User: The target is a Cro/C1-type helix-turn-helix DNA-binding protein from Actinocrispum wychmicini.

Target sequence: MLLLCHAVRMEMRDLQARIAENIKVLLAITGIRTQAALARGLGWEAAKITRLLQGKQEWTLSDIVTVGEAFRLDDPFLLTRPVTEVVGAIAPVATVNRQVTEADTRQ

Starting binder: SRAGRRRMLQKNLRIAEKTLARKEAGLPPNEEEEPGVEYEDDEERDLSSIVRRVFPEASIPLLRRLRAHLQAQLAA

A model of the two together, with the target as the first chain:
């Protein structure tokens, strides 16, 4: 129990930081440029975006979907993935999709 | 602004081109900022810092796609 609680806490902080980093990368490569411009596009208060990107507020599932849709991601939960997968989604090229047979162990 | 967006995209394109050239040459990644680069504000500086750290993680094929993407953004 205690070891599991510690590991989960570490992963949650990493997940929140990863989402924030991926969004900053997307700002840079799409040219939105500022947090204020992103907030305007989402219909959010600028303070909300600032708190989320600083880690002072947790990303909800609804927040992730809303931002992912604003960047036109086919899967908004790419924002939780390594940054190169997110970049690859913005600059797509015809590639072979690889299926891993072990992937069927999802909830 | 339109001019600020263009300047940032130009800087990011230059970073992508330099990173791609280094990788094609087999050189190690370089996160150093070029001398004389000026930023409009701290937000642009922060984004540039992230780009300099992240682009070297990308493969050569992905960097070529990034270059093309940034070029297309600047052409629009």
């Amino acid at each position: 129990m205690l070891l599991l609680c510690h590991a989960v806490r570490m992963e949650m902080r990493d997940l929140q930081a990863r989402i924030a980093e991926n969004i900053k990368v997307l700002l840079a490569i799409t040219g939105i440029r500022t947090q204020a411009a992103l907030a305007r596009g989402l219909g959010w208060e600028a303070a909300k975006i600032t708190r989320l990107l600083q880690g002072k507020q947790e990303w909800t599932l609804s927040d992730i979907v809303t931002v992912g849709e604003a960047f036109r991601l086919d899967d908004p939960f790419l924002l939780t993935r390594p940054v190169t997968e997110v970049v690859g989604a913005i600059a797509p090229v015809a590639t072979v999709n690889r299926q891993v047979t072990e992937a069927d162990t999802r909830q | 602004s339109r001019a600020g967006r263009r300047r940032m995209l130009q800087k990011n394109l230059r970073i992508a081109e330099k990173t791609l050239a280094r990788k094609e040459a087999g050189l190690p990644p370089n996160e150093e900022e070029e001398p004389g680069v000026e930023y409009e504000d701290d937000e642009e500086r922060d984004l540039s810092s992230i780009v300099r750290r992240v682009f070297p993680e990308a493969s050569i094929p992905l960097l070529r796609r990034l270059r093309a993407h940034l070029q297309a953004q600047l052409a629009a």

Model: All structures and binding outcomes here are computed, with no measured affinity behind them.

User: How does L9A+E40L+L47F+I50A compare with the starting design?

Model: It is a large predicted loss, with no reliable pose. In the starting binder, Leu9 touches target Gly31, Glu40 pairs with target Arg33, and Leu47 and Ile50 lie against the target's Lys24 region. All these positions change together, so no single swap can be blamed. The starting design remains the template.

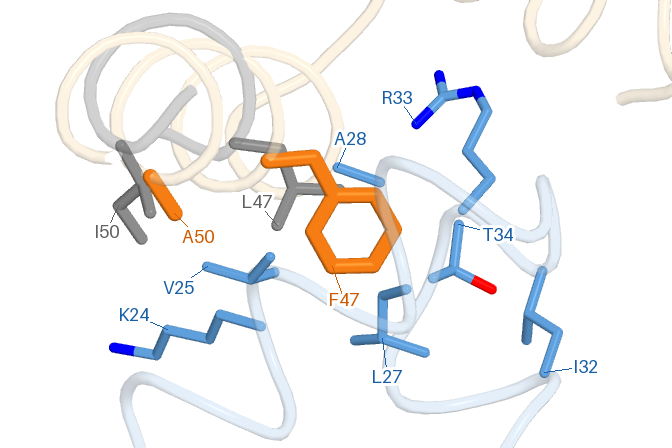
L47F and I50A laid onto the earlier pose near target Lys24, Leu27, Ala28 and Arg33, with old side chains gray, new ones orange and target residues blue. These views use one predicted model apiece and draw its polar contacts as dashes; the description keeps to bonds found in a majority of the models.

User: What about L47F alone?

Model: It also underperforms badly in silico. Leu47, in the binder's second helix, nestles among target Lys24, Leu27, Ala28 and Arg33. Phenylalanine loses Ala28 while keeping the rest, which suggests that its flat ring fits this patch less well than leucine.

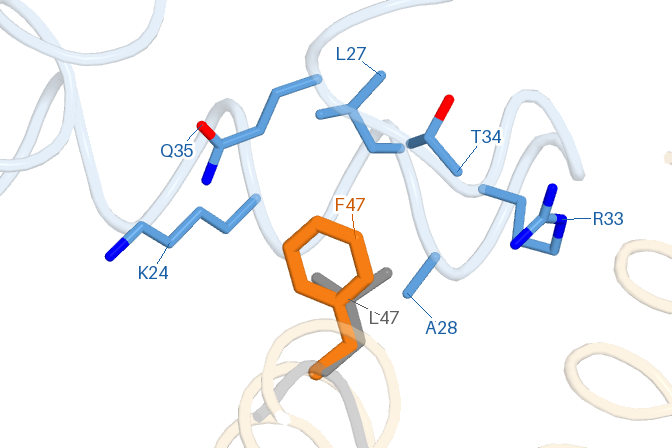
L47F beside target Lys24, Leu27, Ala28 and Arg33.

User: And L9I+E40D+E43V+L66Y?

Model: This candidate comes out far behind in the prediction and cannot be placed with confidence. Besides altering binder positions 9 and 40, it replaces Glu43, which hydrogen-bonds to the backbone of target Gln35, and Leu66, which rests on target Ile29 and Val87. Valine cannot make that side-chain bond and tyrosine may crowd the hydrophobic patch, but neither is tested alone.

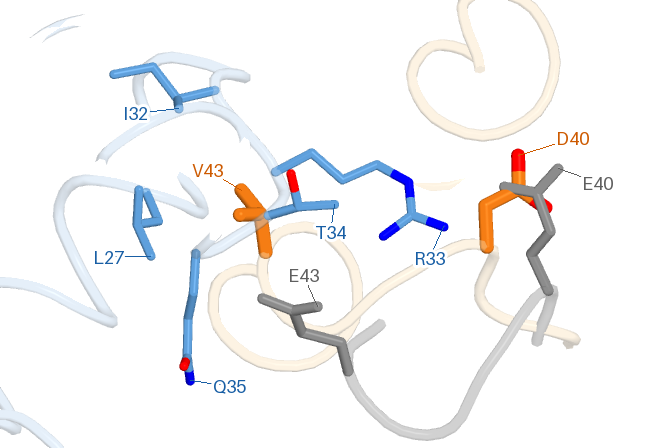
E43V and E40D laid onto the earlier pose near target Arg33, Thr34 and Gln35.

User: What does E44F do?

Model: It is predicted to impair binding severely, leaving no dependable pose. Binder Glu44 only grazes target Arg33, so its contacts do not explain a loss this large. An acid may simply suit the arginine's surroundings better than a bulky ring.

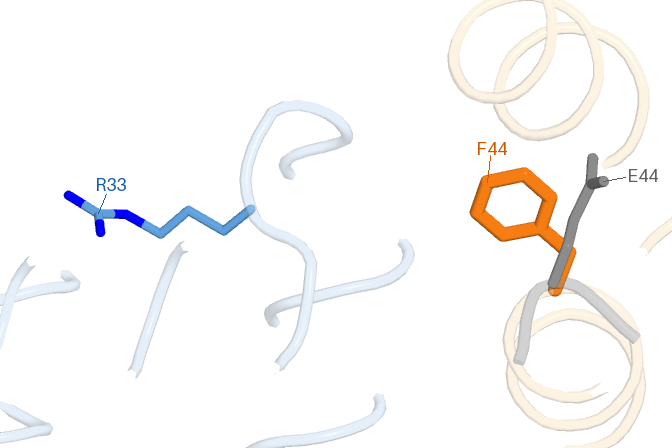
E44F next to target Arg33.

User: How does L9H+N12I+V54N+A58H fare?

Model: It is a much poorer predicted binder, with an uncertain pose. Binder Asn12 donates a hydrogen bond to the backbone of target Ala28, which isoleucine's side chain cannot do. Binder Val54 sits against target Val25 and Val83, hydrophobic company for an asparagine. Either could matter, as could the histidines near target Gly31 and Thr84.

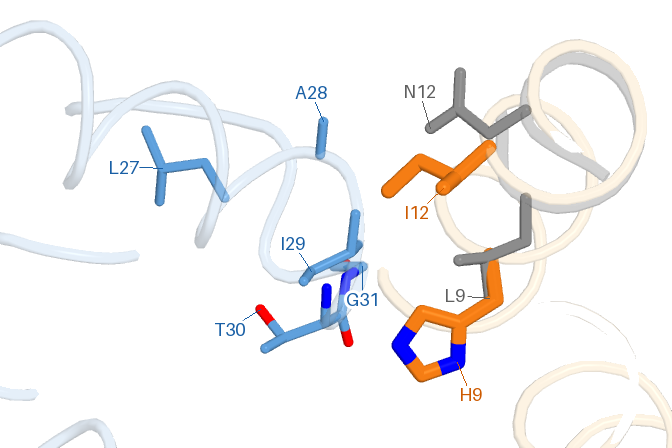
L9H and N12I laid onto the earlier pose along target Leu27 to Gly31.

User: What happens with G4R+R5Y+E40D+L47I?

Model: The predicted loss is large, and again no convincing pose emerges. Binder Gly4 lies just within reach of target Arg33, so arginine there could bring repulsion. The candidate also changes Arg5 against target Gly31, shortens the acid at 40 and reshapes Leu47, and these effects cannot be separated.

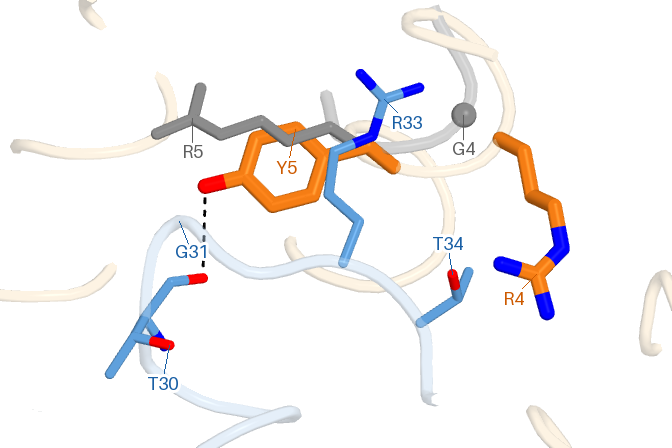
R5Y and G4R near target Thr30, Gly31 and Arg33.

User: What about H69Y?

Model: It outperforms the template in silico. In the binder's third helix, His69 touches target Ala91 and hydrogen-bonds to the backbone of target Ile29. Tyrosine keeps only the Ala91 contact. Meanwhile binder Arg5 and Asn12 gain bonds to the backbone of target Thr30 and Ile29, though some packing elsewhere is lost. The benefit may come from the larger ring or from this resettling. H69Y enters the template.

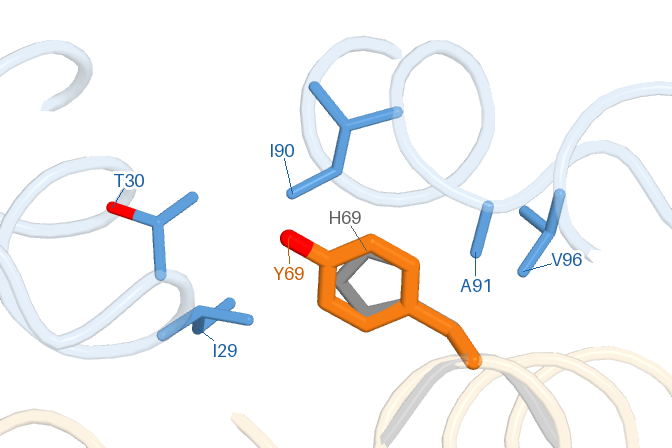
H69Y, with the old binder laid onto the new pose, near target Ile29, Ile90 and Ala91.

User: Does R7E make a difference?

Model: Predicted binding is essentially unchanged. Neither arginine nor glutamate at this position in the binder's first helix holds a steady target contact, which may be why the charge reversal is tolerated. Binder Glu40 gains some packing against target Arg33, but the template keeps Arg7.

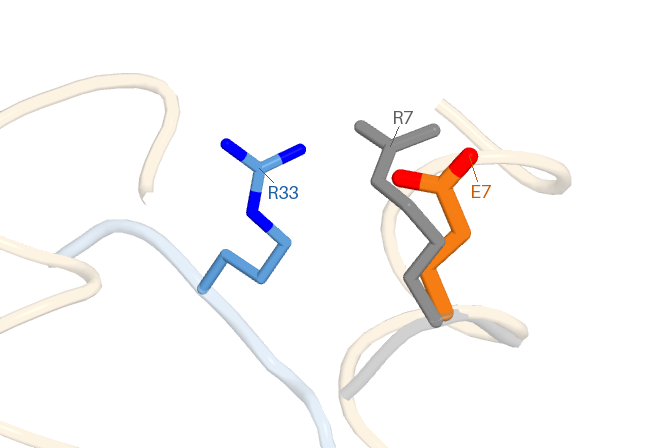
R7E with target Arg33.

User: And A58F?

Model: This swap is predicted to improve binding. Ala58, in a binder loop, scarcely reaches target Thr84, whereas phenylalanine spreads across target Val83, Thr84 and Val87. The ring probably buries hydrophobic surface that alanine leaves open. The first helix's recently gained hydrogen bonds disappear, yet the gain stands, and Phe58 joins Tyr69 in the template.

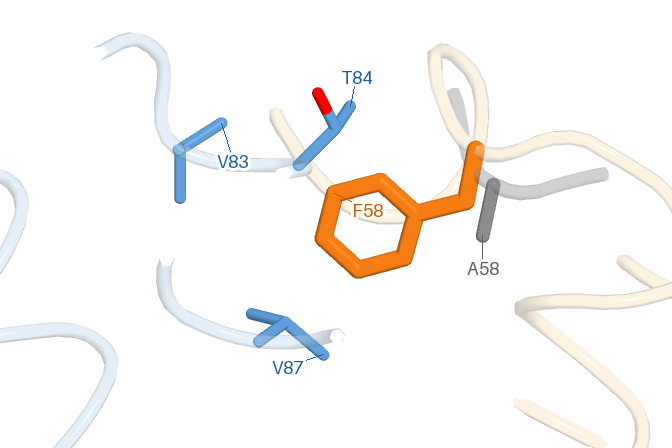
A58F with target Val83, Thr84 and Val87.

User: How does N12E+R64V+Y69Q+L70E do?

Model: It falls far behind in the prediction, without a trustworthy pose. In the current template, Tyr69 covers target Ile29, Ile90, Ala91 and Pro92, and Leu70 also leans on Ile29. Polar replacements plausibly weaken that packing, and Glu12 cannot readily donate Asn12's hydrogen bond to target Ala28. Binder Arg64 has no lasting contact to lose. The individual costs are unknown.

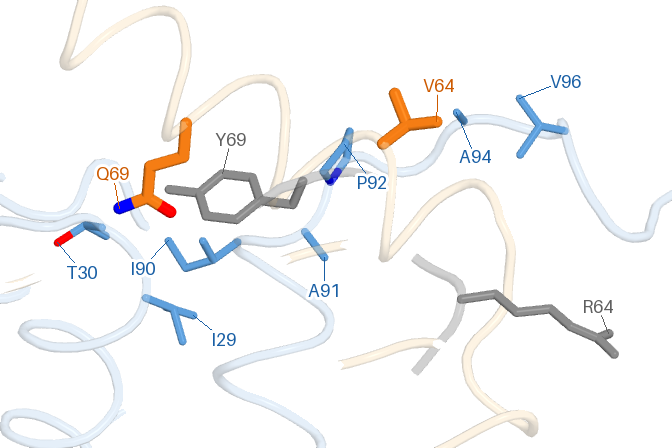
Y69Q and R64V laid onto the earlier pose, with target Ile29, Ile90, Ala91 and Pro92.

User: What about Q73E?

Model: It is a predicted loss. Gln73, in the binder's third helix, hydrogen-bonds to the backbone of target Thr30, while glutamate makes no stable contact. The likely reason is that the amide can donate a hydrogen bond and the carboxylate cannot. New backbone bonds from the first helix apparently do not compensate.

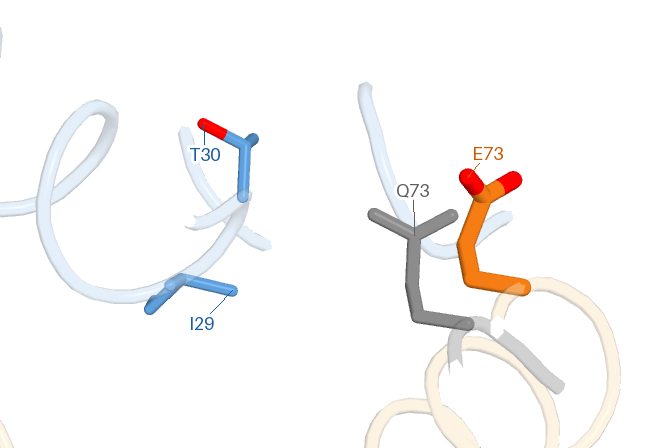
Q73E near target Ile29 and Thr30.

User: What comes of L9T+E40Y+E43L+L47Y?

Model: The candidate underperforms the template in silico. Binder Thr9 lets go of target Ile29 and Gly31, and Leu43 loses the bond to the backbone of target Gln35. Tyr47 touches target Leu27 and Ala28 but gives up Lys24 and Arg33. Salt bridges from binder positions 40 and 41 to Arg33 also vanish. The interface thins in several places, with no clear single cause.

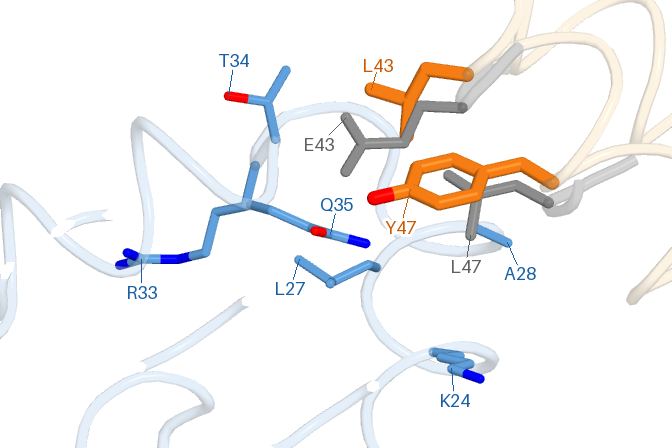
L47Y and E43L among target Lys24, Leu27, Ala28, Arg33 and Gln35.

User: And E40R+D41M+V51I+R53E?

Model: It is predicted to impair binding greatly. The binder loop's Glu40 and Asp41 both lose their salt bridges to target Arg33, and position 53 loses its bridge to target Glu21. Both charge reversals also risk repulsion. Binder Ile51 gains packing against target Ala28 and Ile29, but any benefit is hidden in the combination.

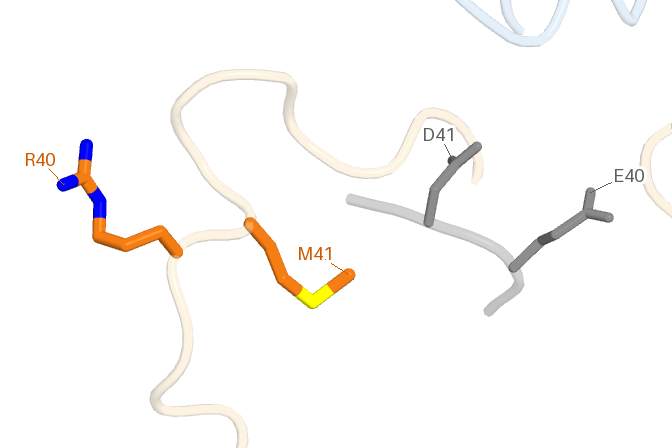
D41M and E40R, with the old binder laid onto the new pose and no target residue close enough to draw.

User: What does R53H do by itself?

Model: It makes a poorer predicted binder. Arg53, in the binder's second helix, forms a salt bridge with target Glu21, and the shorter, mostly neutral histidine loses touch with the target. Other contacts shift too, but the result suggests that this position needs reach and positive charge.

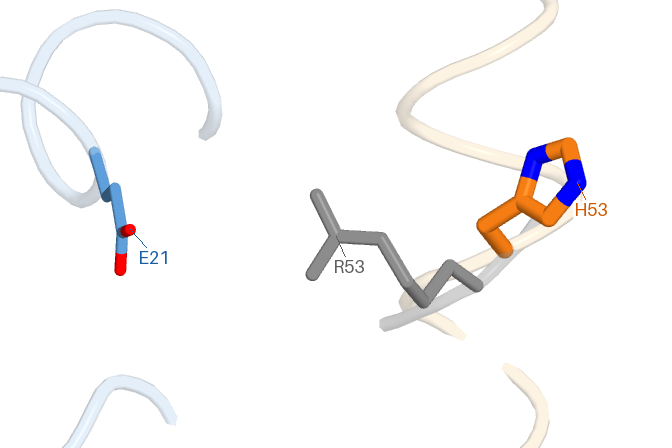
R53H with target Glu21.

User: How about V51A?

Model: It comes out behind in the prediction. Binder Val51 just brushes target Ala28, and alanine loses even that. The contact is faint, but a smaller side chain may leave a gap between the helices.

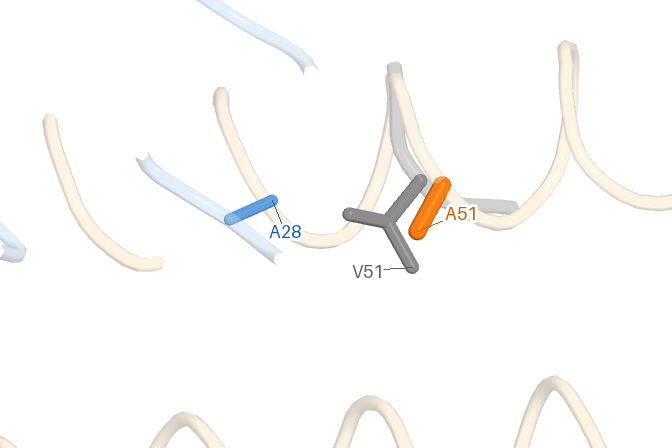
V51A near target Ala28.

User: What is the effect of E40I alone?

Model: It comes out about level in silico. Binder Glu40's salt bridge to target Arg33 gives way to a glancing touch from isoleucine. That bridge therefore looks dispensable, perhaps because binder Asp41 still pairs with the arginine. The template keeps Glu40.

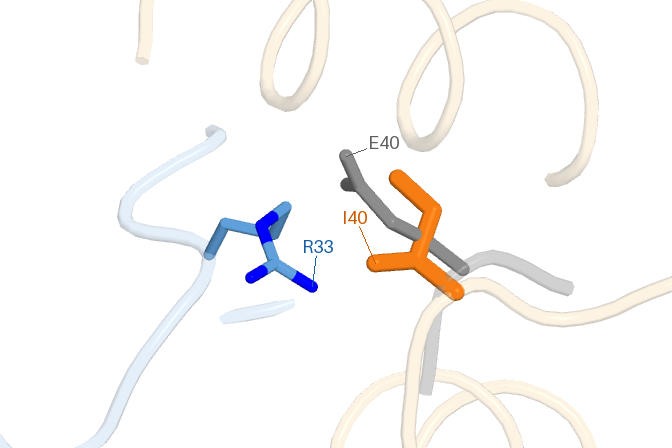
E40I beside target Arg33.

User: What about N12S+D46E+V51L+R65N?

Model: Together they give a predicted gain. Binder Ser12 preserves the hydrogen bond to the backbone of target Ala28. Glu46, longer than the aspartate it replaces, reaches target Lys24 for a new salt bridge, and Leu51 fills in against target Val25 and Ala28. Asn65 trades arginine's bonds to the backbone of target Gly88 and Ala91 for bonds to Pro92 and Ala94, while lying against Ala91 and Val93.

There are possible costs: binder Glu40 loses its bridge, and binder Arg7 sits close to the like-charged target Arg33. No swap can be credited alone, and all four enter the template.

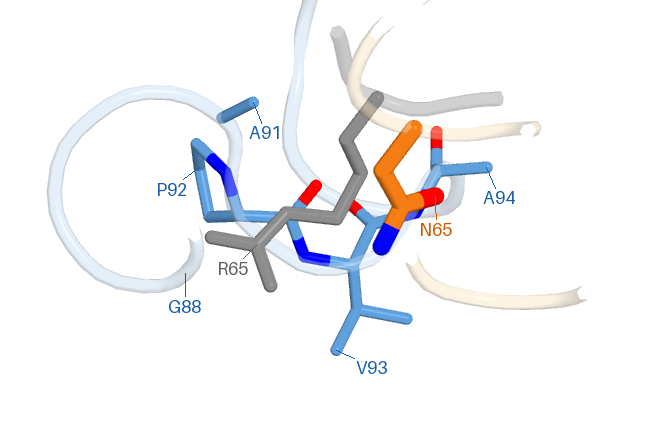
R65N with target Gly88, Ala91, Pro92, Val93 and Ala94.

User: And E40F?

Model: The prediction shows no real change. In this template Glu40 only skims target Arg33, and phenylalanine does the same. As with isoleucine, the position seems tolerant, and the swap is not carried forward.

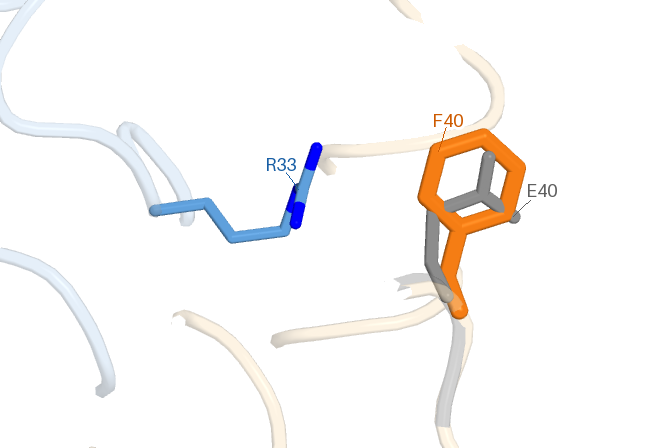
E40F near target Arg33.

User: Which design is best overall, and what does this target want from a binder?

Model: The best carries N12S+D46E+V51L+A58F+R65N+H69Y. It is a far better predicted binder than the starting design, and its interface is modelled with confidence.

Final binder: SRAGRRRMLQKSLRIAEKTLARKEAGLPPNEEEEPGVEYEDDEERELSSILRRVFPEFSIPLLRNLRAYLQAQLAA

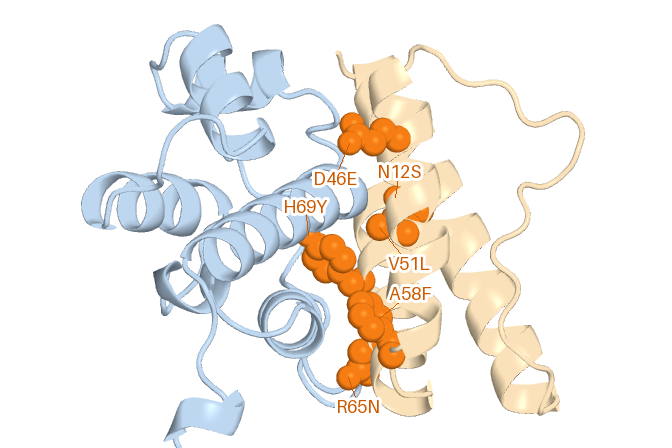
The whole final complex, with the target pale blue, the binder pale orange and side chains that differ from the start as orange spheres.

The predictions favor hydrophobic cover over the target's Val25, Ala28 and Ile29 and its Val83 to Ala91 stretch. Binder Phe58 and Tyr69 each bring a predicted gain there alone, alongside Val54, Phe55, Leu62, Leu66 and Leu70. Position 47 does best with leucine, and 51 seems to need more bulk than alanine.

Around that core, they favor complementary charges: binder Arg53 for target Glu21 and, on evidence from combined swaps only, Glu46 for Lys24 and Asp41 for Arg33. Binder Ser12, Glu43, Asn65 and Gln73 offer polar side chains to the target's backbone, though only Gln73 is tested alone. Positions 7 and 40 tolerate the single swaps tried.

The predictions argue against phenylalanine at binder positions 44 and 47, shrinking 51, removing the positive charge at 53 and placing an acid at 73. More tentatively, they discourage polar replacements in the hydrophobic core.